Minibinder swaps against Gallibacterium TusB

The chemical problem at this site on TusB, a sulfur transfer complex subunit from Gallibacterium, was a mixed surface. Leucine, valine and tryptophan side chains lay among acidic, amide and hydroxyl groups, so a binder had to cover nonpolar patches without stranding their polar neighbours. All structures and binding outcomes here were computed, and none came from an assay.

Target sequence: MFYTLSHHHYDPQQLQALIANIIEQDALLCWQDGVLLPIKYPTIFQPISHYYLLENDVVARDLLSYFSTQQTNFSLITLADLVKLTEEYHPQIGL

Starting 65-residue minibinder: SEEDAELVVRFARRQLKPGEPPPPLFLALLEYVGTEAGLRVLERSDDPEKRAVASEALRIYRENQ

The starting binder used two helices. From helix 1, Leu7, Arg10, Phe11 and Arg14 faced the target helix carrying Leu79 through Glu87. From helix 2, Leu25, Ala28 and Tyr32 gathered around the target's Trp31. Each candidate was made from, and compared with, the best design so far, called the incumbent.

Candidate 1. Q15Y was annotated as affinity-reducing in the prediction. The binder's Gln15, on helix 1, had only grazed target Thr86 and Gln92, and with tyrosine there the binder could not be placed reliably. Those faint contacts did not explain the loss. The starting design remained the incumbent.

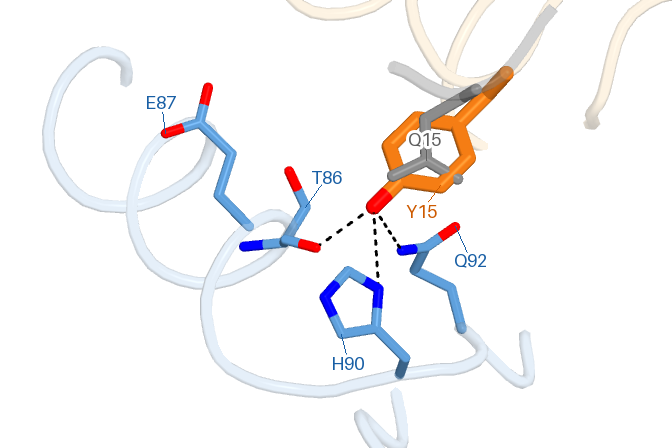
Q15Y near target Thr86, Glu87, His90 and Gln92, with the old side chain gray, the new one orange and target residues blue. Only one of the repeated predictions is pictured each time, with dashes for its possible hydrogen bonds; the discussion ignores those that don't recur across predictions.

Candidate 2. For F11Y, predicted binding was far higher. Phe11 on helix 1 had rested against target Thr86, and tyrosine kept that contact while hydrogen bonding to target Gln92. Binder Gln15 also gained a hydrogen bond to the Thr86 backbone, though Leu7 lost touch with target Val83. The added hydroxyl probably suited this polar edge by giving the ring a specific anchor. This candidate became the incumbent.

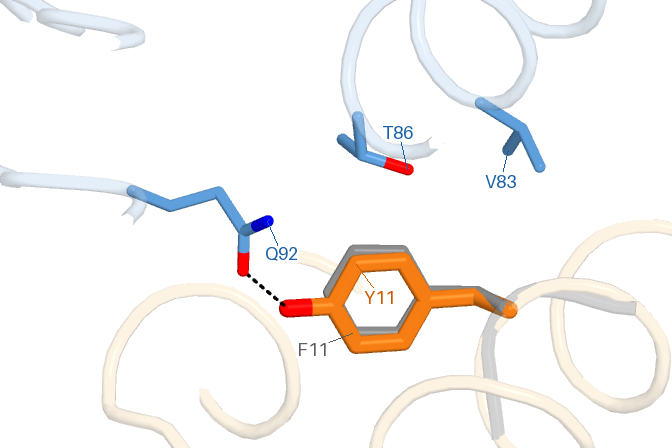
F11Y beside target Val83, Thr86 and Gln92.

Candidate 3. The predicted call on Q15D was a large reduction in binding. Gln15 had been hydrogen bonded to the target's Thr86 backbone, whereas the aspartate variant had no dependable bound arrangement. Aspartate is shorter, charged and normally unable to donate a hydrogen bond, so it may have been a poor partner for that backbone.

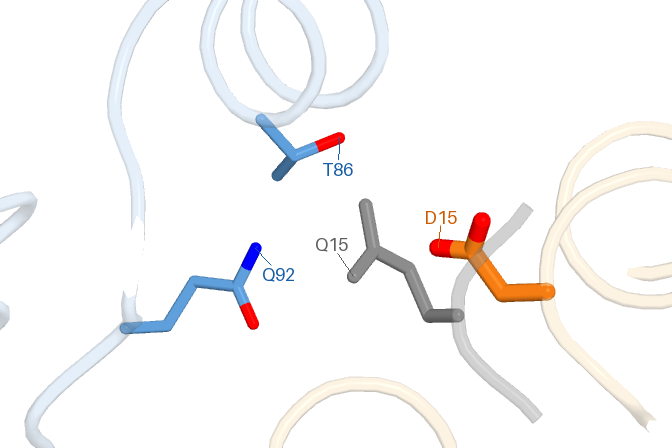
Q15D with target Thr86 and Gln92.

Candidate 4. When Y11D was made, modelled binding went down sharply. Tyr11 had supplied packing against target Thr86 and a hydrogen bond to Gln92, and the way the variant bound was left uncertain. Aspartate probably lacked both the ring's surface and its reach, and it brought negative charge toward a target helix already bearing Glu87.

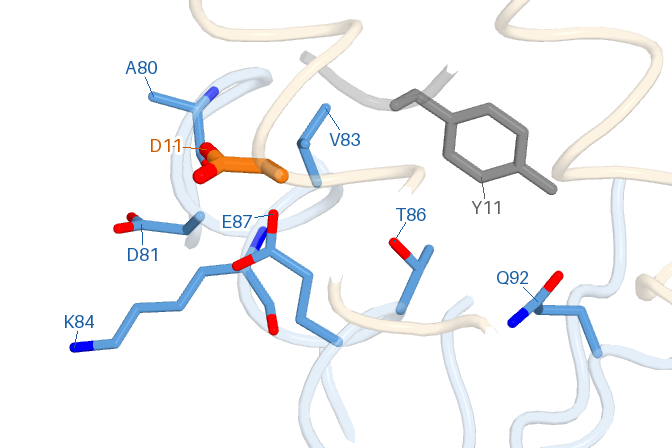
Y11D laid onto the earlier design's pose, near target Val83, Thr86, Glu87 and Gln92.

Candidate 5. There was reason to expect that R14L made binding much weaker. Arg14 on helix 1 had lain against target Glu87, and leucine did too, so the contacts alone did not account for the drop. Arginine's positive charge may have complemented the acid even without a salt bridge.

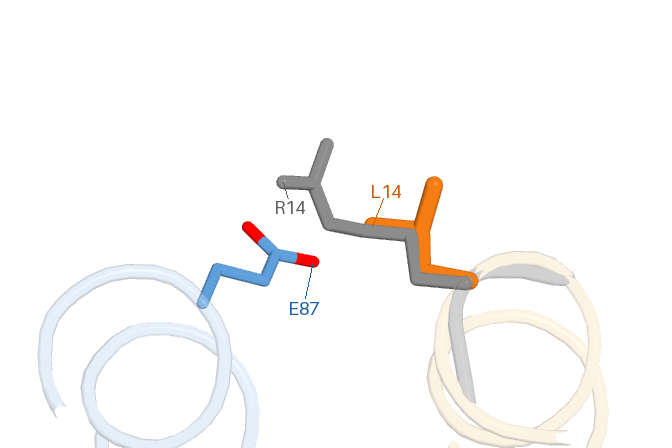
R14L next to target Glu87.

Candidate 6. Following Q15A, the binder was predicted to bind far more weakly. Gln15's hydrogen bond to the target's Thr86 backbone disappeared, and alanine made no lasting contact in its place. Together with the aspartate result, this suggested that short side chains could not span the gap.

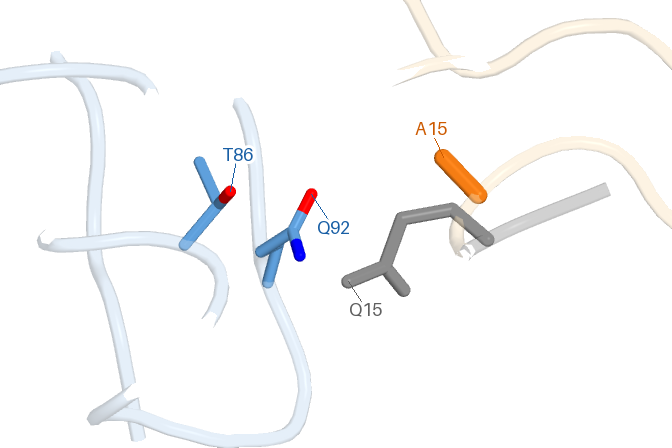
Q15A across from target Thr86 and Gln92.

Candidate 7. The computed annotation for Y32H was strongly affinity-reducing. The binder's Tyr32, on helix 2, had nestled against target Trp31, Gln32, Leu54, Asp57 and Leu79 and hydrogen bonded to Asp57. Histidine lost Trp31 and the hydrogen bond and merely brushed the rest. A new contact between binder Val33 and target Leu79 did not compensate. The smaller, more polar ring apparently could neither fill the space nor reach the acid properly.

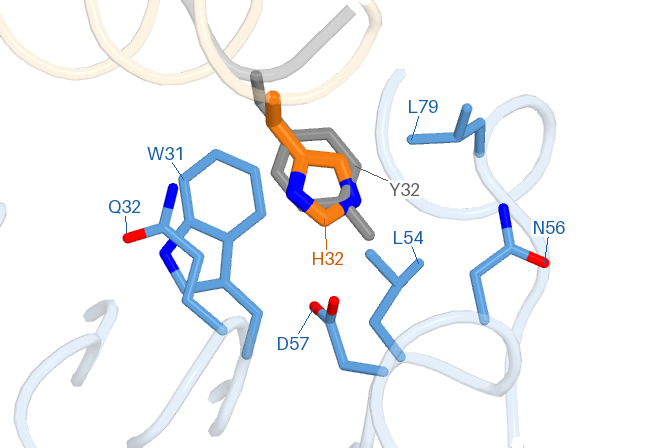
Y32H among target Trp31, Gln32, Leu54, Asp57 and Leu79.

Candidate 8. For R10N, expected binding was much lower. Arg10 on helix 1 had leaned on target Val83 and formed a salt bridge with Glu87, but no trustworthy complex emerged with asparagine. Arginine offers a long aliphatic stem and a charged tip, and a short, neutral amide could probably replace neither.

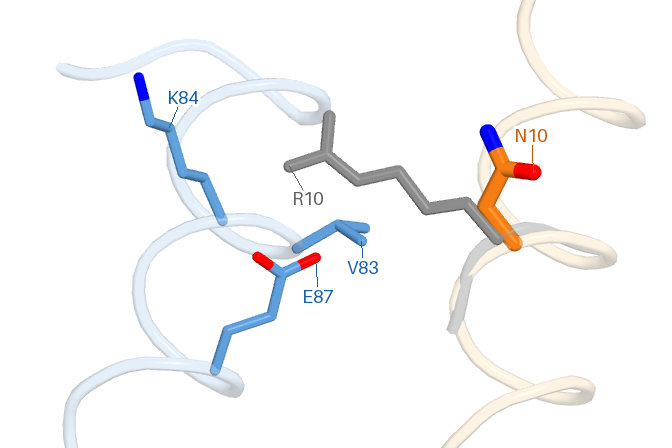
R10N near target Val83, Lys84 and Glu87.

Candidate 9. R10N and Y11H together drew a predicted call of greatly reduced binding. The swaps removed the arginine that paired with target Glu87 and the tyrosine that bonded to target Gln92, and the binder's placement became unclear. R10N had already fared badly alone, so the effect of histidine could not be separated out.

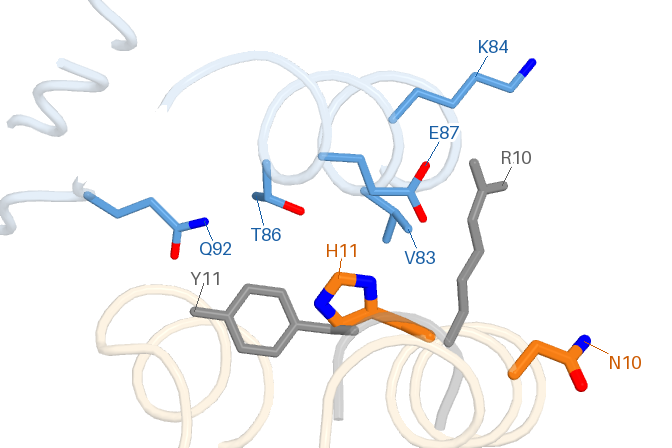
R10N and Y11H with target Val83, Thr86, Glu87 and Gln92.

Candidate 10. With R14A and Y32P both made, computed binding fell steeply. Arg14 had contacted target Glu87, binder Tyr32 had filled the space between target Trp31 and Asp57, and the variant found no convincing fit. Both swaps removed long side chains, and proline may also have distorted helix 2, but neither swap was tested alone.

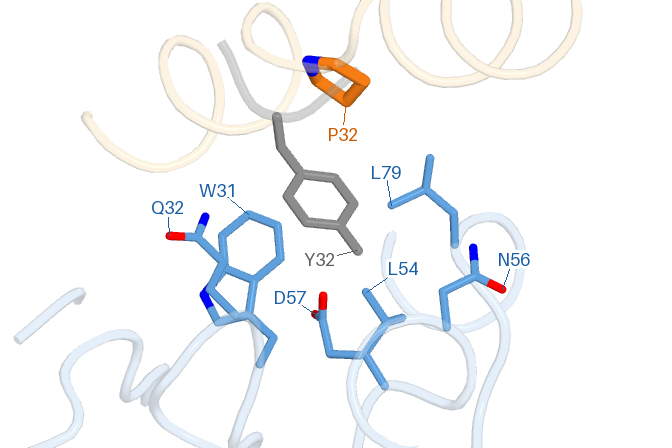
Y32P laid onto the earlier design's pose, among target Trp31, Gln32, Leu54, Asp57 and Leu79.

Candidate 11. L7F was expected to make binding much weaker. Leu7 on helix 1 had sat against target Leu79 and Ala80, while the phenylalanine variant could not be positioned with any certainty. Both side chains are nonpolar, so the likely trouble was shape, with a broad, rigid ring crowding the target helix.

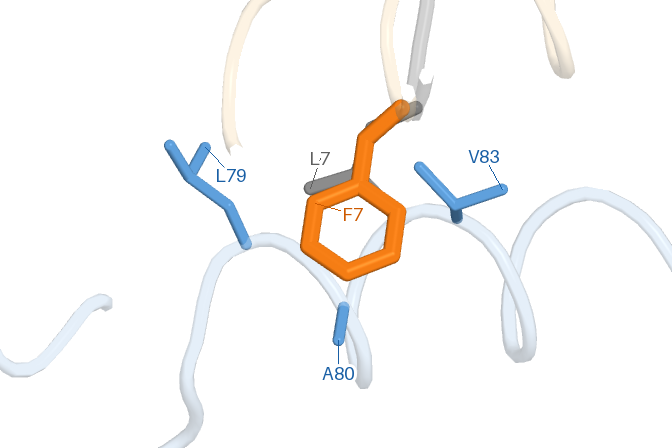
L7F facing target Leu79, Ala80 and Val83.

Candidate 12. Following L25K, the binder bound far more weakly in the prediction. Leu25 on helix 2 had tucked against target Phe2, Thr4, Trp31 and Gln92, and lysine left the binding mode unresolved. Burying a charge beside aromatic rings, with no acid among those neighbours, was probably costly.

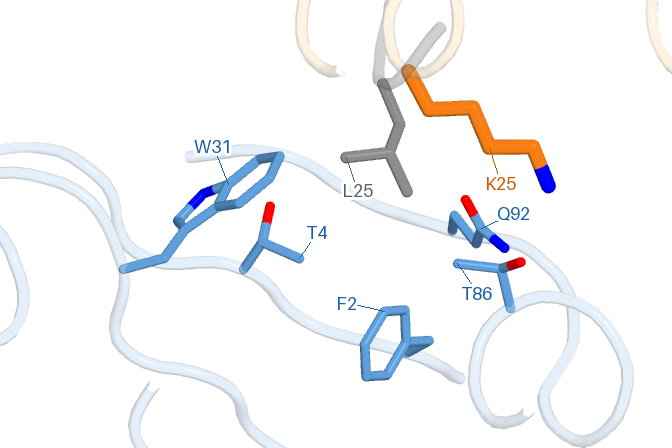
L25K near target Phe2, Thr4, Trp31 and Gln92.

Candidate 13. L25F with A52E was annotated as affinity-enhancing in the model. Phe25 kept leucine's contacts with target Thr4, Trp31 and Gln92 and traded Phe2 for Leu82. Binder position 52, on helix 4, made no sustained target contact as either alanine or glutamate. Better filling by the ring was a plausible explanation, although the swaps were never separated. Gln15 lost its bond to the target's Thr86 backbone, so that bond was evidently dispensable in this setting. Both swaps passed into the new incumbent.

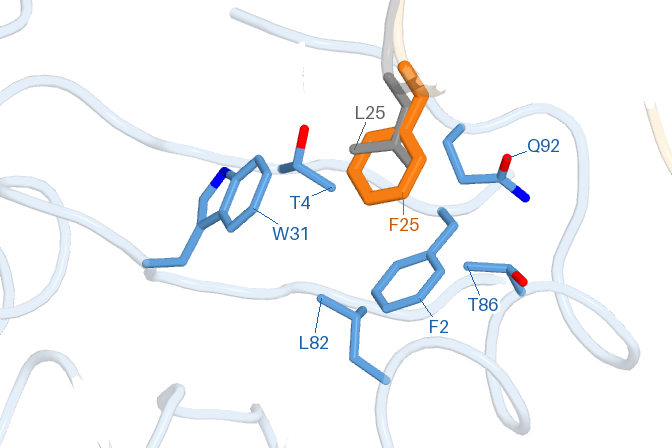
L25F among target Phe2, Thr4, Trp31, Leu82 and Gln92.

Candidate 14. For F25Y, modelled binding was far lower. Phe25 had fitted among target Thr4, Trp31, Leu82 and Gln92, but tyrosine yielded no reliable complex. The only difference was a hydroxyl, which may have lacked room or a partner. As with lysine, this pocket seemed to resist a polar tip.

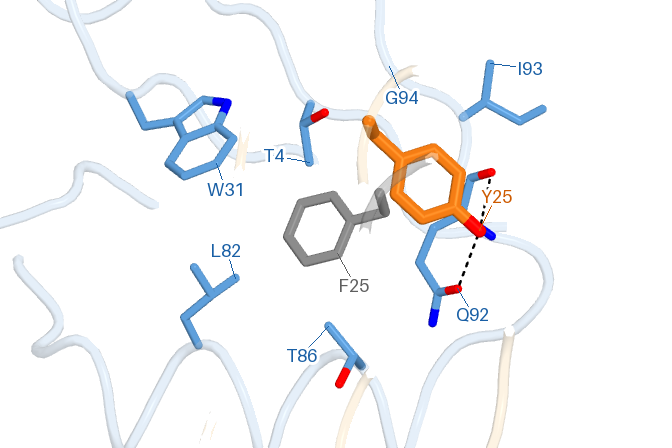
F25Y beside target Thr4, Trp31, Leu82 and Gln92.

Candidate 15. The predicted call on Q15Y, made this time in the current incumbent, was enhanced binding. Gln15 had been only skimming target Thr86. Tyrosine hydrogen bonded to the Thr86 backbone and packed against Thr86 and His90, so its length, ring and hydroxyl all appeared useful. The same swap had lost in candidate 1, before Tyr11, Phe25 and Glu52 were present. Those changes may have seated the binder so that the ring could fit, though which mattered was unknown. This candidate became the incumbent.

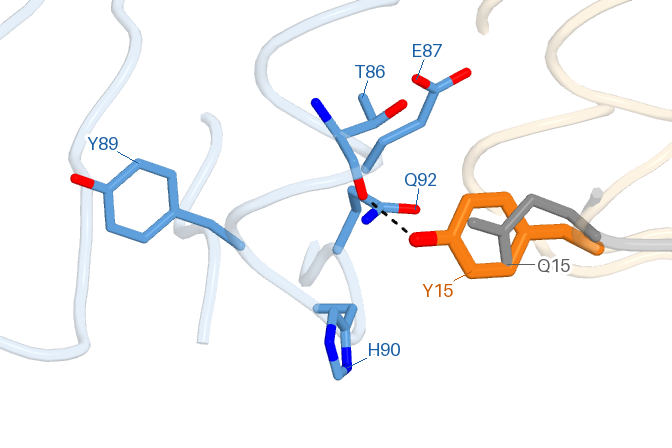
Q15Y with target Thr86, Glu87, His90 and Gln92.

Candidate 16. When L7K was made, predicted binding dropped a long way. Leu7 had by then been covering target Leu79, Ala80 and Val83, and the lysine variant gave no settled arrangement. That nonpolar patch presumably offered nothing to offset stripping water from a charged amine.

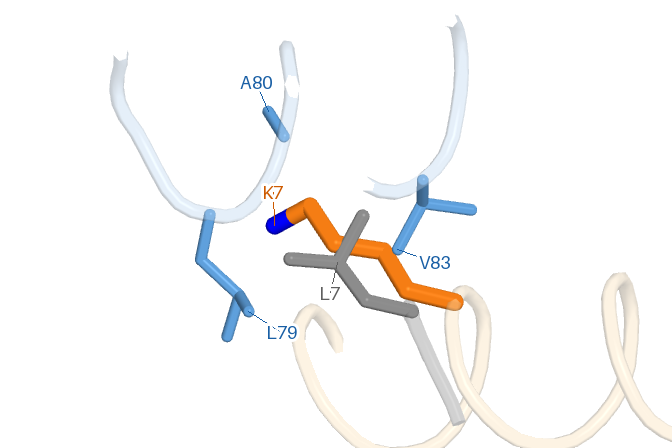
L7K facing target Leu79, Ala80 and Val83.

Candidate 17. There was reason to expect much weaker binding from R14Y. Tyrosine lay against target Glu87 as arginine had. Elsewhere, binder Tyr15 gained a hydrogen bond to target Gln92, and Leu7 lost contact with target Val83. These shifts did not clearly explain so large a loss, but, as with leucine, a positive charge beside Glu87 had been removed.

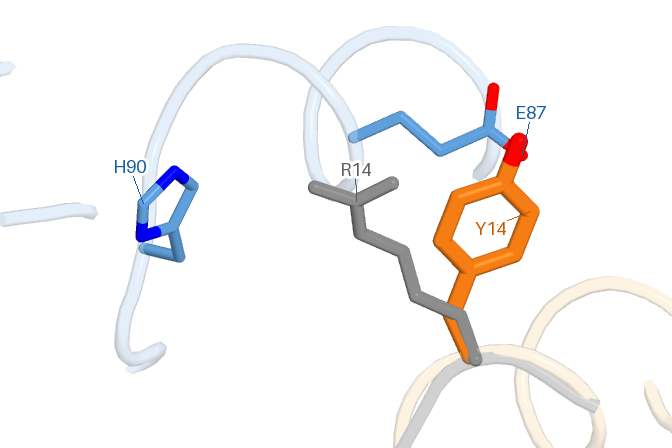
R14Y near target Glu87 and His90.

The best design overall was candidate 15, carrying F11Y, Q15Y, L25F and A52E. It was predicted to bind far better than the starting design, and its interface was modelled with confidence.

Final sequence: SEEDAELVVRYARRYLKPGEPPPPFFLALLEYVGTEAGLRVLERSDDPEKREVASEALRIYRENQ

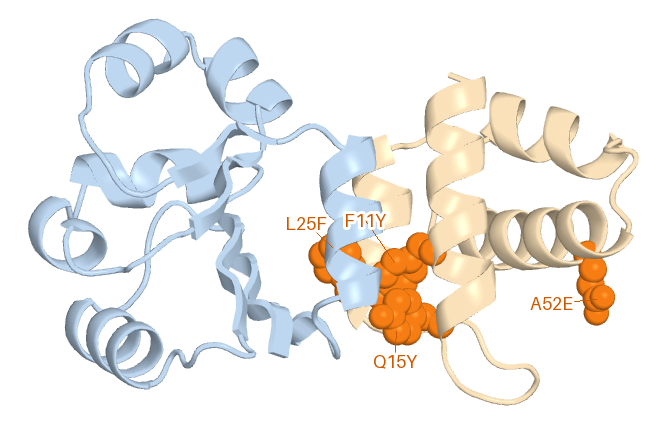
The whole final complex, with the target pale blue, the binder pale orange and the side chains that differ from the start as orange spheres.

On binder helix 1, the predictions favored a compact nonpolar leucine at position 7, over target Leu79, Ala80 and Val83. They favored arginine at position 10 for its salt bridge to target Glu87, and at position 14 alongside the same acid. Tyrosine suited position 11, where it bonded to target Gln92. It also suited position 15, against target Thr86 and His90, but only once the other retained swaps were present.

On helix 2, the predictions favored covering target Trp31 with Phe25, Ala28 and Tyr32, the last also bonding to target Asp57. Ala28 was never varied, and Glu52 on helix 4 had no demonstrated role. The changes to avoid were a charge or aromatic ring at position 7, a charge or hydroxyl at 25, neutral replacements at 10 and 14, and shorter side chains at 11, 15 and 32.